Fitting an antibody to a colicin D immunity protein domain

A lone tryptophan sits in one of this target's helices, surrounded at the binding site by leucines and other oily side chains. Farther along, the surface turns acidic. The target is a colicin D immunity protein domain-containing protein from Anaerolineae, and the binder is an antibody Fv.

Target: MNEIKRLLNDYLNGLIPSKDFVTQFLALAGRFRDEALDLLSKNPELSTKLEKLFAKHVEGTISESEYQEQWQNLIVQTKQGAEISIKPYSLEEEIISHLFVEADAYREDPKDRRKGLNIGDDELRTEVERTLEALNKSS

Starting antibody: VH: QVQLVQSGAEVKKPGSSVKVSCKVSGGSRNSLEANWVRQAPGQGLEWMGRIKTILDITNYAQKFQGRVTITADESTSTAYMELSSLRSEDTAVYYCAREINPFFPEIWGQGTMVTVSS VL: DIQMTQSPSSLSASVGDRVTITCQASQDIRKYLNWYQHKPGKAPNLLISDGRILRTGVPSRFSGSGSGTHFTFTISSLQPEDIATYYCQHFFRRYGWTFGQGTKLEIK

Here is the predicted structure of the unmutated complex.
């Protein structure tokens, strides 16, 4: 999360151009999402257990530290889960997933932009600002 | 377990409005998301609009722009969809739904039948 | 402005048959396409996300493939409980959700 927030701030402060930001952000955010989806699709019993665990956390039945520990214990019970570090689902992951879809729609050249499907520099900046604001409110 | 529970069936007259509620259990206090989808008899699924409170987003399908209002009350974890100037073709089952989450099943409400007749 | 066109509009098949449904997008939508099953009297049920990812608890006989403008949904061995209408769905923040017109699947 700190690495993602740093990338967002570097972009907003003009330290990296839109295309480089998108490339880095999609690589950083997309890898764990794709690995998580693949793991869960292959391990339906794990998915069910994680859902129940998350429900307990949202209900306040377990603390944040208990949630993180039990999540990790469940993940490492599979060979694939032991090889990858999938962090516990959180509101921050939901916010990042939204920006992922917007960033994936970015096109540097205006001629490659389809109305309503793609976005340019101004729209990308707006979505990054929105995302950072939401991340700061969720912390 | 996360659930979306909708308000009960309604019978309305043409020209009136209907407001359907969707209570979200198991969600964060600062995050409420609802997509609204309807299905008229013999017709396909039709998206109407959505709200995402953490991102301050409300979007409407062009067909319903000007007639639909989607709101949320985070204190009660409830989203609302209001459709005005009702016509007989607005007779449908109305659903609320959450967007895809990689770790949990997609969650839909049970549906709310709205019948528009004189 | 995205139009989603499913083929066929209806389909009749026998138990054990391989069933294929296609979805064409009017523009390149990359991987942002889902497949839904909708049975009478029930809420729609997401089966496949992002063109190919099988959702938790969905039987392995269901699969999806494709990206860009052409997507395929397959049931490898049709079961009686698979009677439903199937929808492709595109999603994008600015356009929200767009459903195809649906494919009615019957057992015969």
């Amino acid at each position: 999360m700190n690495e993602i927030k740093r990338l967002l701030n570097d972009y907003l402060n003009g330290l990296i151009p839109s295309k480089d930001f998108v490339t880095q952000f999609l690589a950083l955010a997309g890898r764990f999402r794709d690995e998580a989806l693949d793991l869960l699709s292959k391990n339906p019993e794990l998915s069910t257990k994680l859902e129940k665990l998350f429900a307990k956390h949202v209900e306040g039945t377990i603390s944040e530290s208990e949630y993180q520990e039990q999540w990790q214990n469940l993940i490492v019970q599979t060979k694939q889960g032991a090889e990858i570090s999938i962090k516990p689902y959180s509101l921050e992951e939901e916010i990042i997933s939204h920006l992922f879809v917007e960033a994936d729609a970015y096109r540097e050249d205006p001629k490659d932009r389809r109305k309503g499907l793609n976005i340019g520099d101004d729209e990308l900046r707006t979505e990054v600002e929105r995302t950072l604001e939401a991340l700061n409110k969720s912390s | 377990q996360v659930q979306l529970v909708q308000s009960g069936a309604e019978v309305k007259k043409p020209g009136s409005s209907v407001k359907v509620s969707c209570k979200v259990s198991g969600g964060s206090r600062n995050s409420l998301e609802a997509n609204w989808v309807r299905q008229a008899p013999g017709q396909g699924l039709e998206w109407m609009g959505r709200i995402k409170t953490i991102l301050d987003i409300t979007n409407y399908a062009q067909k319903f722009q000007g007639r639909v209002t989607i709101t949320a009350d985070e204190s009660t974890s409830t989203a609302y969809m209001e459709l005005s100037s009702l016509r007989s073709e607005d007779t449908a089952v109305y659903y609320c739904a959450r967007e895809i989450n990689p770790f949990f099943p997609e969650i839909w409400g049970q549906g709310t039948m709205v019948t528009v007749s004189s | 402005d995205i139009q989603m066109t499913q083929s066929p509009s209806s389909l009749s098949a026998s138990v054990g048959d391989r069933v294929t449904i296609t979805c064409q997008a009017s523009q390149d939508i990359r991987k942002y396409l889902n497949w839904y099953q909708h049975k009478p009297g029930k809420a729609p049920n997401l089966l496949i996300s992002d063109g190919r990812i099988l959702r938790t608890g969905v039987p392995s006989r269901f699969s999806g493939s494709g990206s860009g403008t052409h997507f395929t949904f397959t049931i490898s061995s049709l079961q009686p409980e698979d009677i439903a209408t199937y929808y492709c769905q595109h999603f994008f923040r600015r356009y929200g959700w767009t459903f195809g017109q649906g494919t009615k699947l019957e057992i015969k």

Every structure and binding outcome here is a computer prediction, not a measurement. Antibody residues are marked HC (heavy chain) or LC (light chain), numbered sequentially along each; unmarked residues, like that tryptophan, Trp71, are the target's. Each step alters the template, meaning the best design so far.

We begin with LC R30Q in CDR-L1, where the arginine forms a salt bridge with Asp104 but sits near the like-charged Arg107. The predicted hold on the target is about the same. Glutamine hydrogen-bonds to Arg107, so losing an attraction and a repulsion together may even out. The template stays.

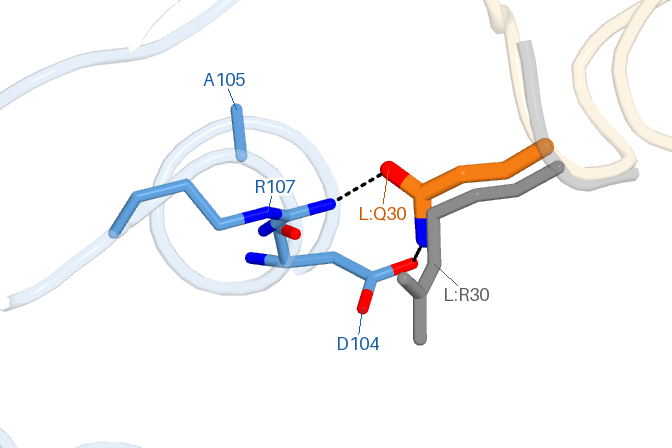
LC R30Q near Asp104, Ala105 and Arg107, with the old side chain gray, the new one orange and target residues blue. Throughout, dashed lines are the polar contacts of just the one model drawn; the text follows the consensus of the predictions, so the two can differ.

Next come LC T56V, H90L and R93D. In CDR-L2, the threonine touches Pro44 and hydrogen-bonds to Ser47; in CDR-L3, the histidine has no lasting contact and the arginine pairs with Glu102 and Glu127. Binding is called essentially unchanged, and the swaps are dropped. Valine keeps Pro44, leucine finds no partner and aspartate grazes Val101. LC Arg94 takes over Glu102, perhaps cushioning the loss.

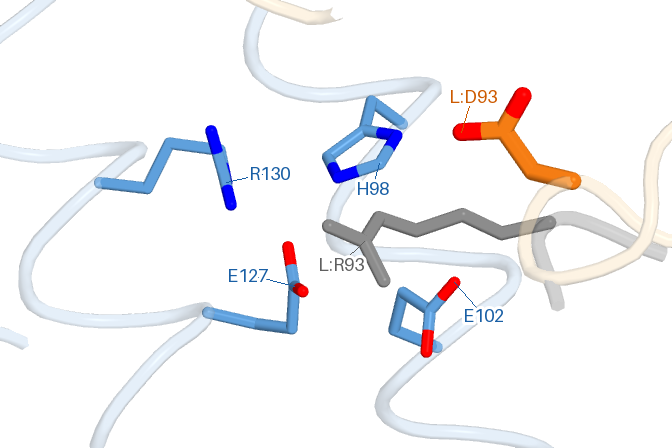
LC R93D with His98, Glu102, Glu127 and Arg130.

HC G26T replaces a CDR-H1 glycine that brushes Val58, while LC Y95T replaces a CDR-L3 tyrosine resting on Gly116. Introduce both and you get no real shift in modelled binding. The HC threonine meets Glu59 and the LC threonine only skims Gly116, plausibly an even trade. Neither is kept.

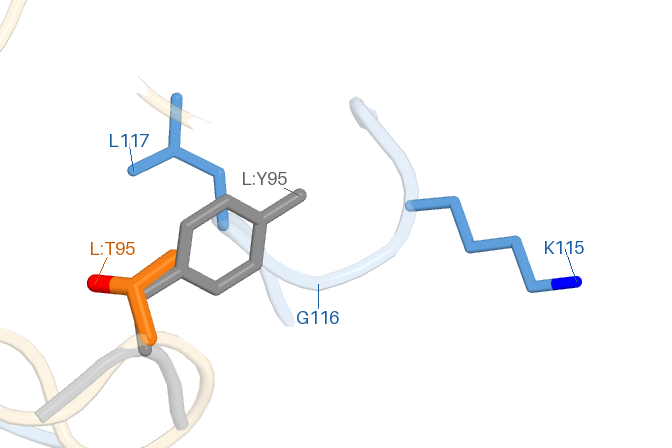
LC Y95T beside Lys115, Gly116 and Leu117.

HC L55Y comes with LC Y32P. The CDR-H2 leucine lies against His98 and Arg130, bonding to the latter through its backbone; the CDR-L1 tyrosine touches Val101 and hydrogen-bonds to Asp104. This variant looks like a worse binder in the model and is set aside. The new tyrosine contacts Ile95 and His98, but CDR-H2 lets go of Arg130. Proline makes no stable contact, and LC Arg30 loses its Asp104 bridge to LC Lys31. Either swap could be responsible.

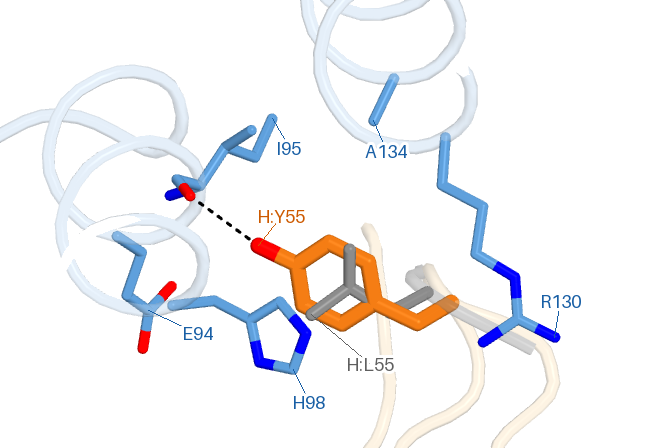
HC L55Y among Glu94, Ile95, His98, Arg130 and Ala134.

Now take HC I54R, where the CDR-H2 isoleucine rests on Ile95, with LC R93Q, where the arginine bridges Glu102 and Glu127. The predicted grip is tighter than before, and this becomes the template. HC Arg54 spans Leu91 and Ile95, while glutamine just brushes Gly116 and Leu117. LC Arg94 gains a Glu102 salt bridge and a backbone bond to Gly116. Broader packing or the resettled loop may explain it.

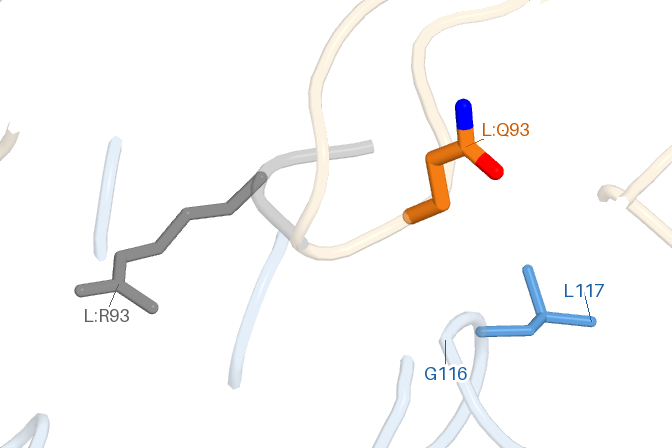
LC R93Q near Gly116 and Leu117, with the old binder overlaid on the new pose.

HC F104Y adds a hydroxyl to a CDR-H3 ring nestled against Leu50, Glu51, Phe54 and Trp71. The computed hold is neither tighter nor looser, so the template stands. Tyrosine retains only Phe54, but HC Phe103 picks up Leu50, which may compensate.

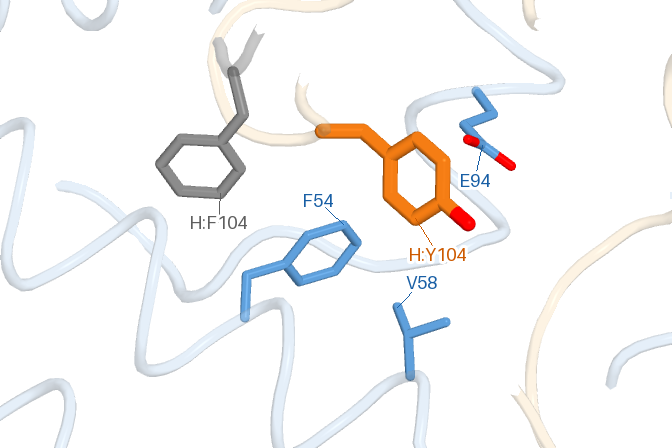
HC F104Y near Phe54, Val58 and Glu94, with the old binder overlaid on the new pose.

HC R50G removes a CDR-H2 arginine that scarcely reaches His98, and HC F103Y alters a CDR-H3 ring touching Arg33, Ala36, Leu37, Leu40 and Tyr89. Predicted binding weakens, and both are discarded. Glycine has no steady partner. Tyrosine trades Arg33 and Leu37 for Trp71, Ile86 and a backbone bond to Ser47. A hydroxyl may be costly in this oily patch, or glycine may loosen its loop; the pair cannot tell us which.

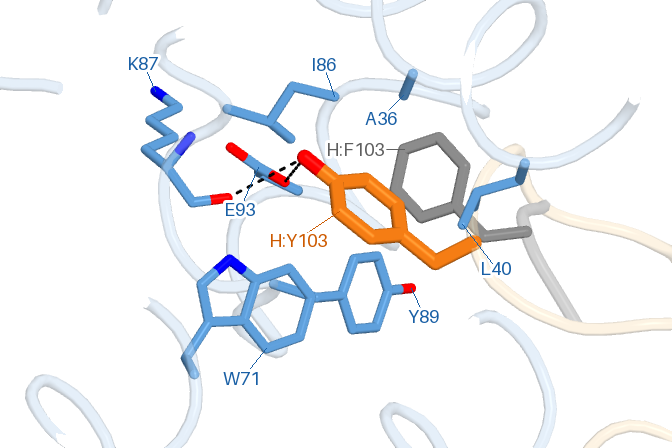
HC F103Y with Ala36, Leu40, Trp71, Ile86 and Tyr89.

LC Q93G strips away the glutamine that skims Gly116 and Leu117. What you get is a predicted improvement in binding, and a new template. Glycine merely grazes Val101, but the antibody shifts: HC Asn30 bonds to the Val58 backbone, LC Ser49 meets Leu37, and HC Leu55 exchanges Arg130 for Ile95. A smaller, more flexible residue probably lets the whole interface resettle.

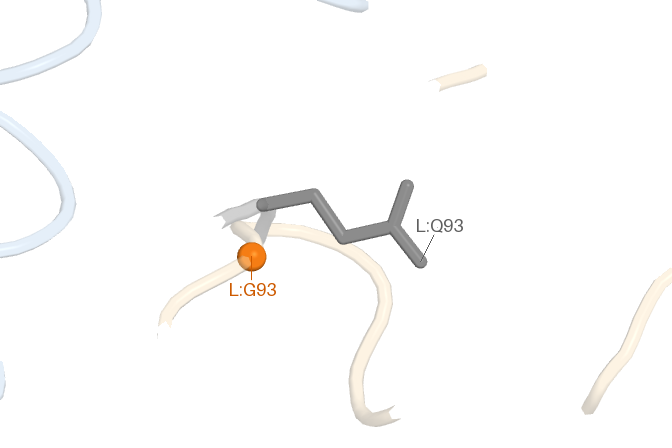
LC Q93G, with the old binder overlaid on the new pose and no target residue close enough to draw.

HC F103P, HC P105S and LC F91D arrive together. In CDR-H3, the phenylalanine touches Ala36, Leu40, Trp71 and Tyr89, with a backbone bond to Ser47, and the proline leans on Ser47. The CDR-L3 phenylalanine rests on Arg33. The variant looks like a better binder in the model, and all three carry forward. The new proline fits against Arg33, Ala36 and Leu37, while serine and aspartate hardly reach Glu51 and Val101. The pose moves again, bringing framework HC Val2 onto Phe54 and Ala55. A reshaped CDR-H3 may help, though no swap can claim the credit alone.

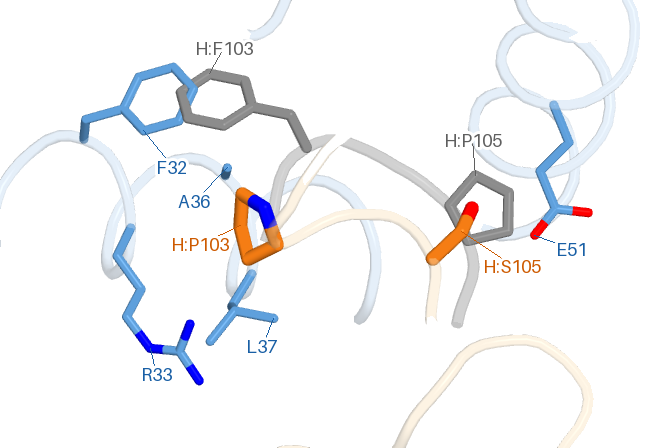
HC F103P and P105S near Arg33, Ala36, Leu37 and Glu51, with the old binder overlaid on the new pose.

LC R94T replaces a CDR-L3 arginine that bridges Glu102 and Glu127, touches Ile119 and Glu123, and has a backbone bond to Glu102. The expected grip is no tighter or looser, so arginine stays. Threonine hydrogen-bonds to Glu102 through both backbone and side chain, suggesting that charge is optional here.

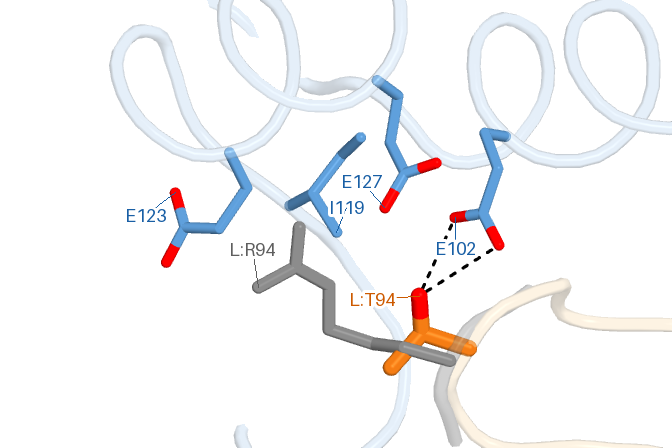
LC R94T with Glu102, Ile119, Glu123 and Glu127.

LC R94W swaps that same glutamate-pairing arginine, alongside HC N30W, whose CDR-H1 asparagine rests on Val58. The predicted hold is much the same, and the template remains. The HC tryptophan keeps Val58, and the LC one covers Ile119, Glu123 and Glu127 as the pose shifts. Packing may stand in for the lost salt bridges.

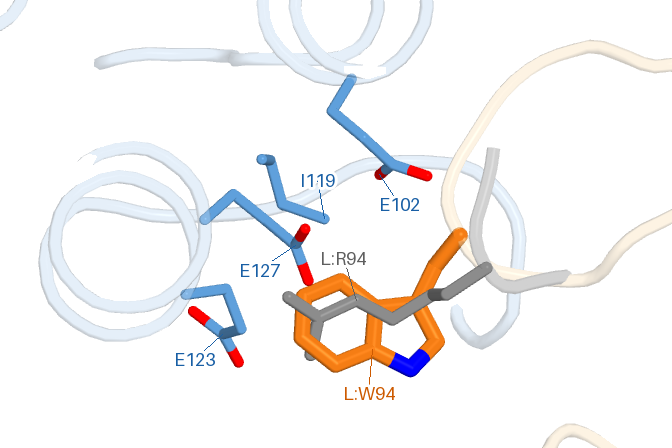
LC R94W with Glu102, Ile119, Glu123 and Glu127.

LC D28V and R30I both fall in CDR-L1. The aspartate's backbone bonds to Arg107; the arginine touches Leu26 and holds Asp104 by a salt bridge and a hydrogen bond to its backbone. Binding is called far weaker, so neither is kept. Valine preserves the backbone bond, but isoleucine only brushes Leu26 and Asp104, and HC Arg54 loses its bridge to Glu94. Since glutamine was tolerated at LC 30 on an earlier template, the likely trouble is putting oily side chains beside charged partners, though the two swaps cannot be separated.

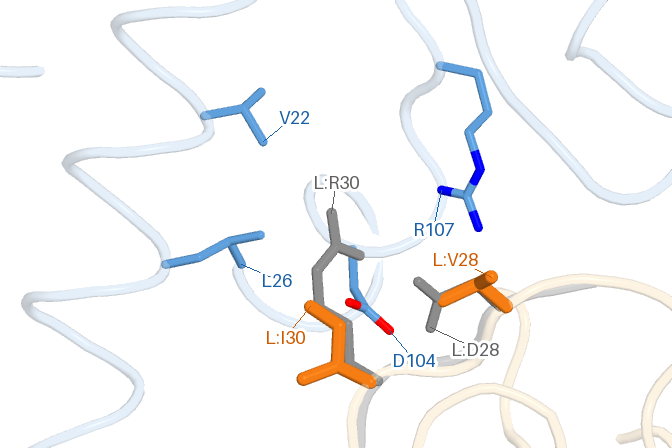
LC R30I and D28V near Val22, Leu26, Asp104 and Arg107.

HC N30A, LC D28E and LC T56N replace residues touching Val58, Arg107 and Ser47, respectively. You get no clear shift in computed binding, and the template holds. Alanine still meets Val58, asparagine still hydrogen-bonds to Ser47, and glutamate stays faintly in touch with Arg107. Largely preserved contacts probably explain the tie.

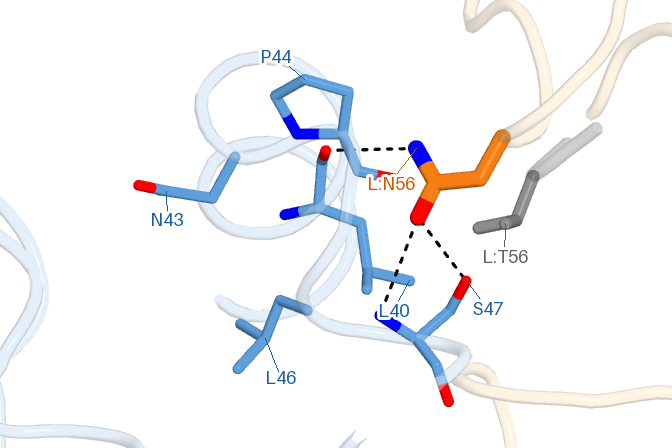
LC T56N near Asn43, Pro44, Leu46 and Ser47.

HC K52I replaces a CDR-H2 lysine that hydrogen-bonds to His98. In the model it looks like neither a better nor a worse binder, so lysine stays. Isoleucine rests against His98 instead, which seems to serve equally well.

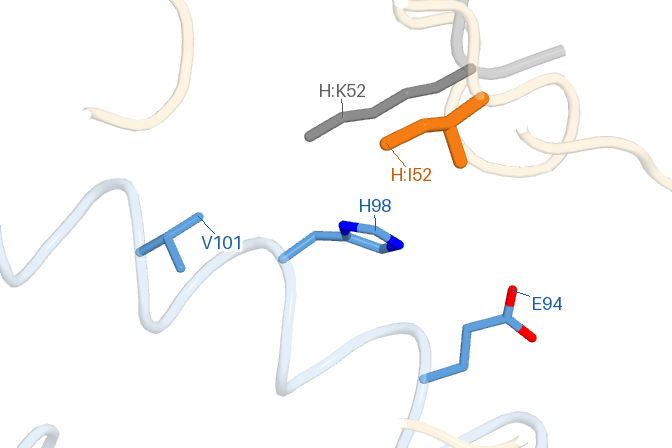
HC K52I with Glu94, His98 and Val101.

The best design carries HC I54R, F103P and P105S with LC F91D and R93G. It is predicted to bind far better than the start, with a confidently modelled interface.

Final antibody: VH: QVQLVQSGAEVKKPGSSVKVSCKVSGGSRNSLEANWVRQAPGQGLEWMGRIKTRLDITNYAQKFQGRVTITADESTSTAYMELSSLRSEDTAVYYCAREINPPFSEIWGQGTMVTVSS VL: DIQMTQSPSSLSASVGDRVTITCQASQDIRKYLNWYQHKPGKAPNLLISDGRILRTGVPSRFSGSGSGTHFTFTISSLQPEDIATYYCQHDFGRYGWTFGQGTKLEIK

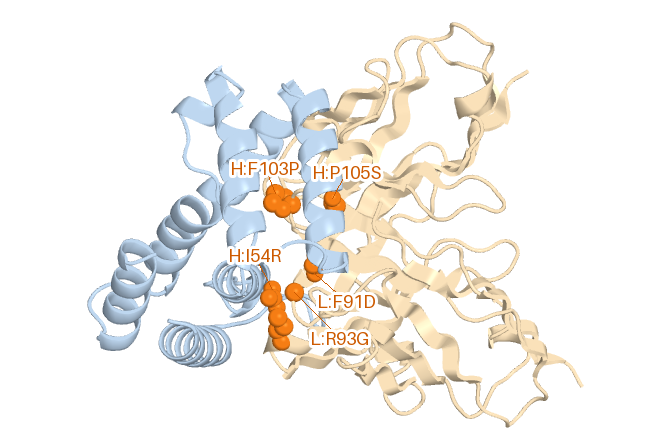
The final complex, with the target pale blue, the antibody pale orange and side chains that differ from the start as orange spheres.

So what does this target want? The predictions favor nonpolar side chains on its oily patch: HC Pro102 on Tyr89, HC Pro103 on Ala36 and Leu37, and HC Phe104 on Leu40 and Trp71, though tyrosine at HC 104 was tolerated earlier. They favor polar partners for its charges: HC Arg54 at Glu94, LC Asp50 at Arg33, and LC Arg30 and Tyr32 at Asp104. At LC 93 they prefer glycine, the only gain traced to a single swap, while HC 30, HC 52, LC 56 and LC 94 accept varied chemistry.

The combinations they disfavor are HC L55Y with LC Y32P, HC R50G with F103Y, and above all LC D28V with R30I, which suggests keeping CDR-L1 polar where it faces Asp104 and Arg107.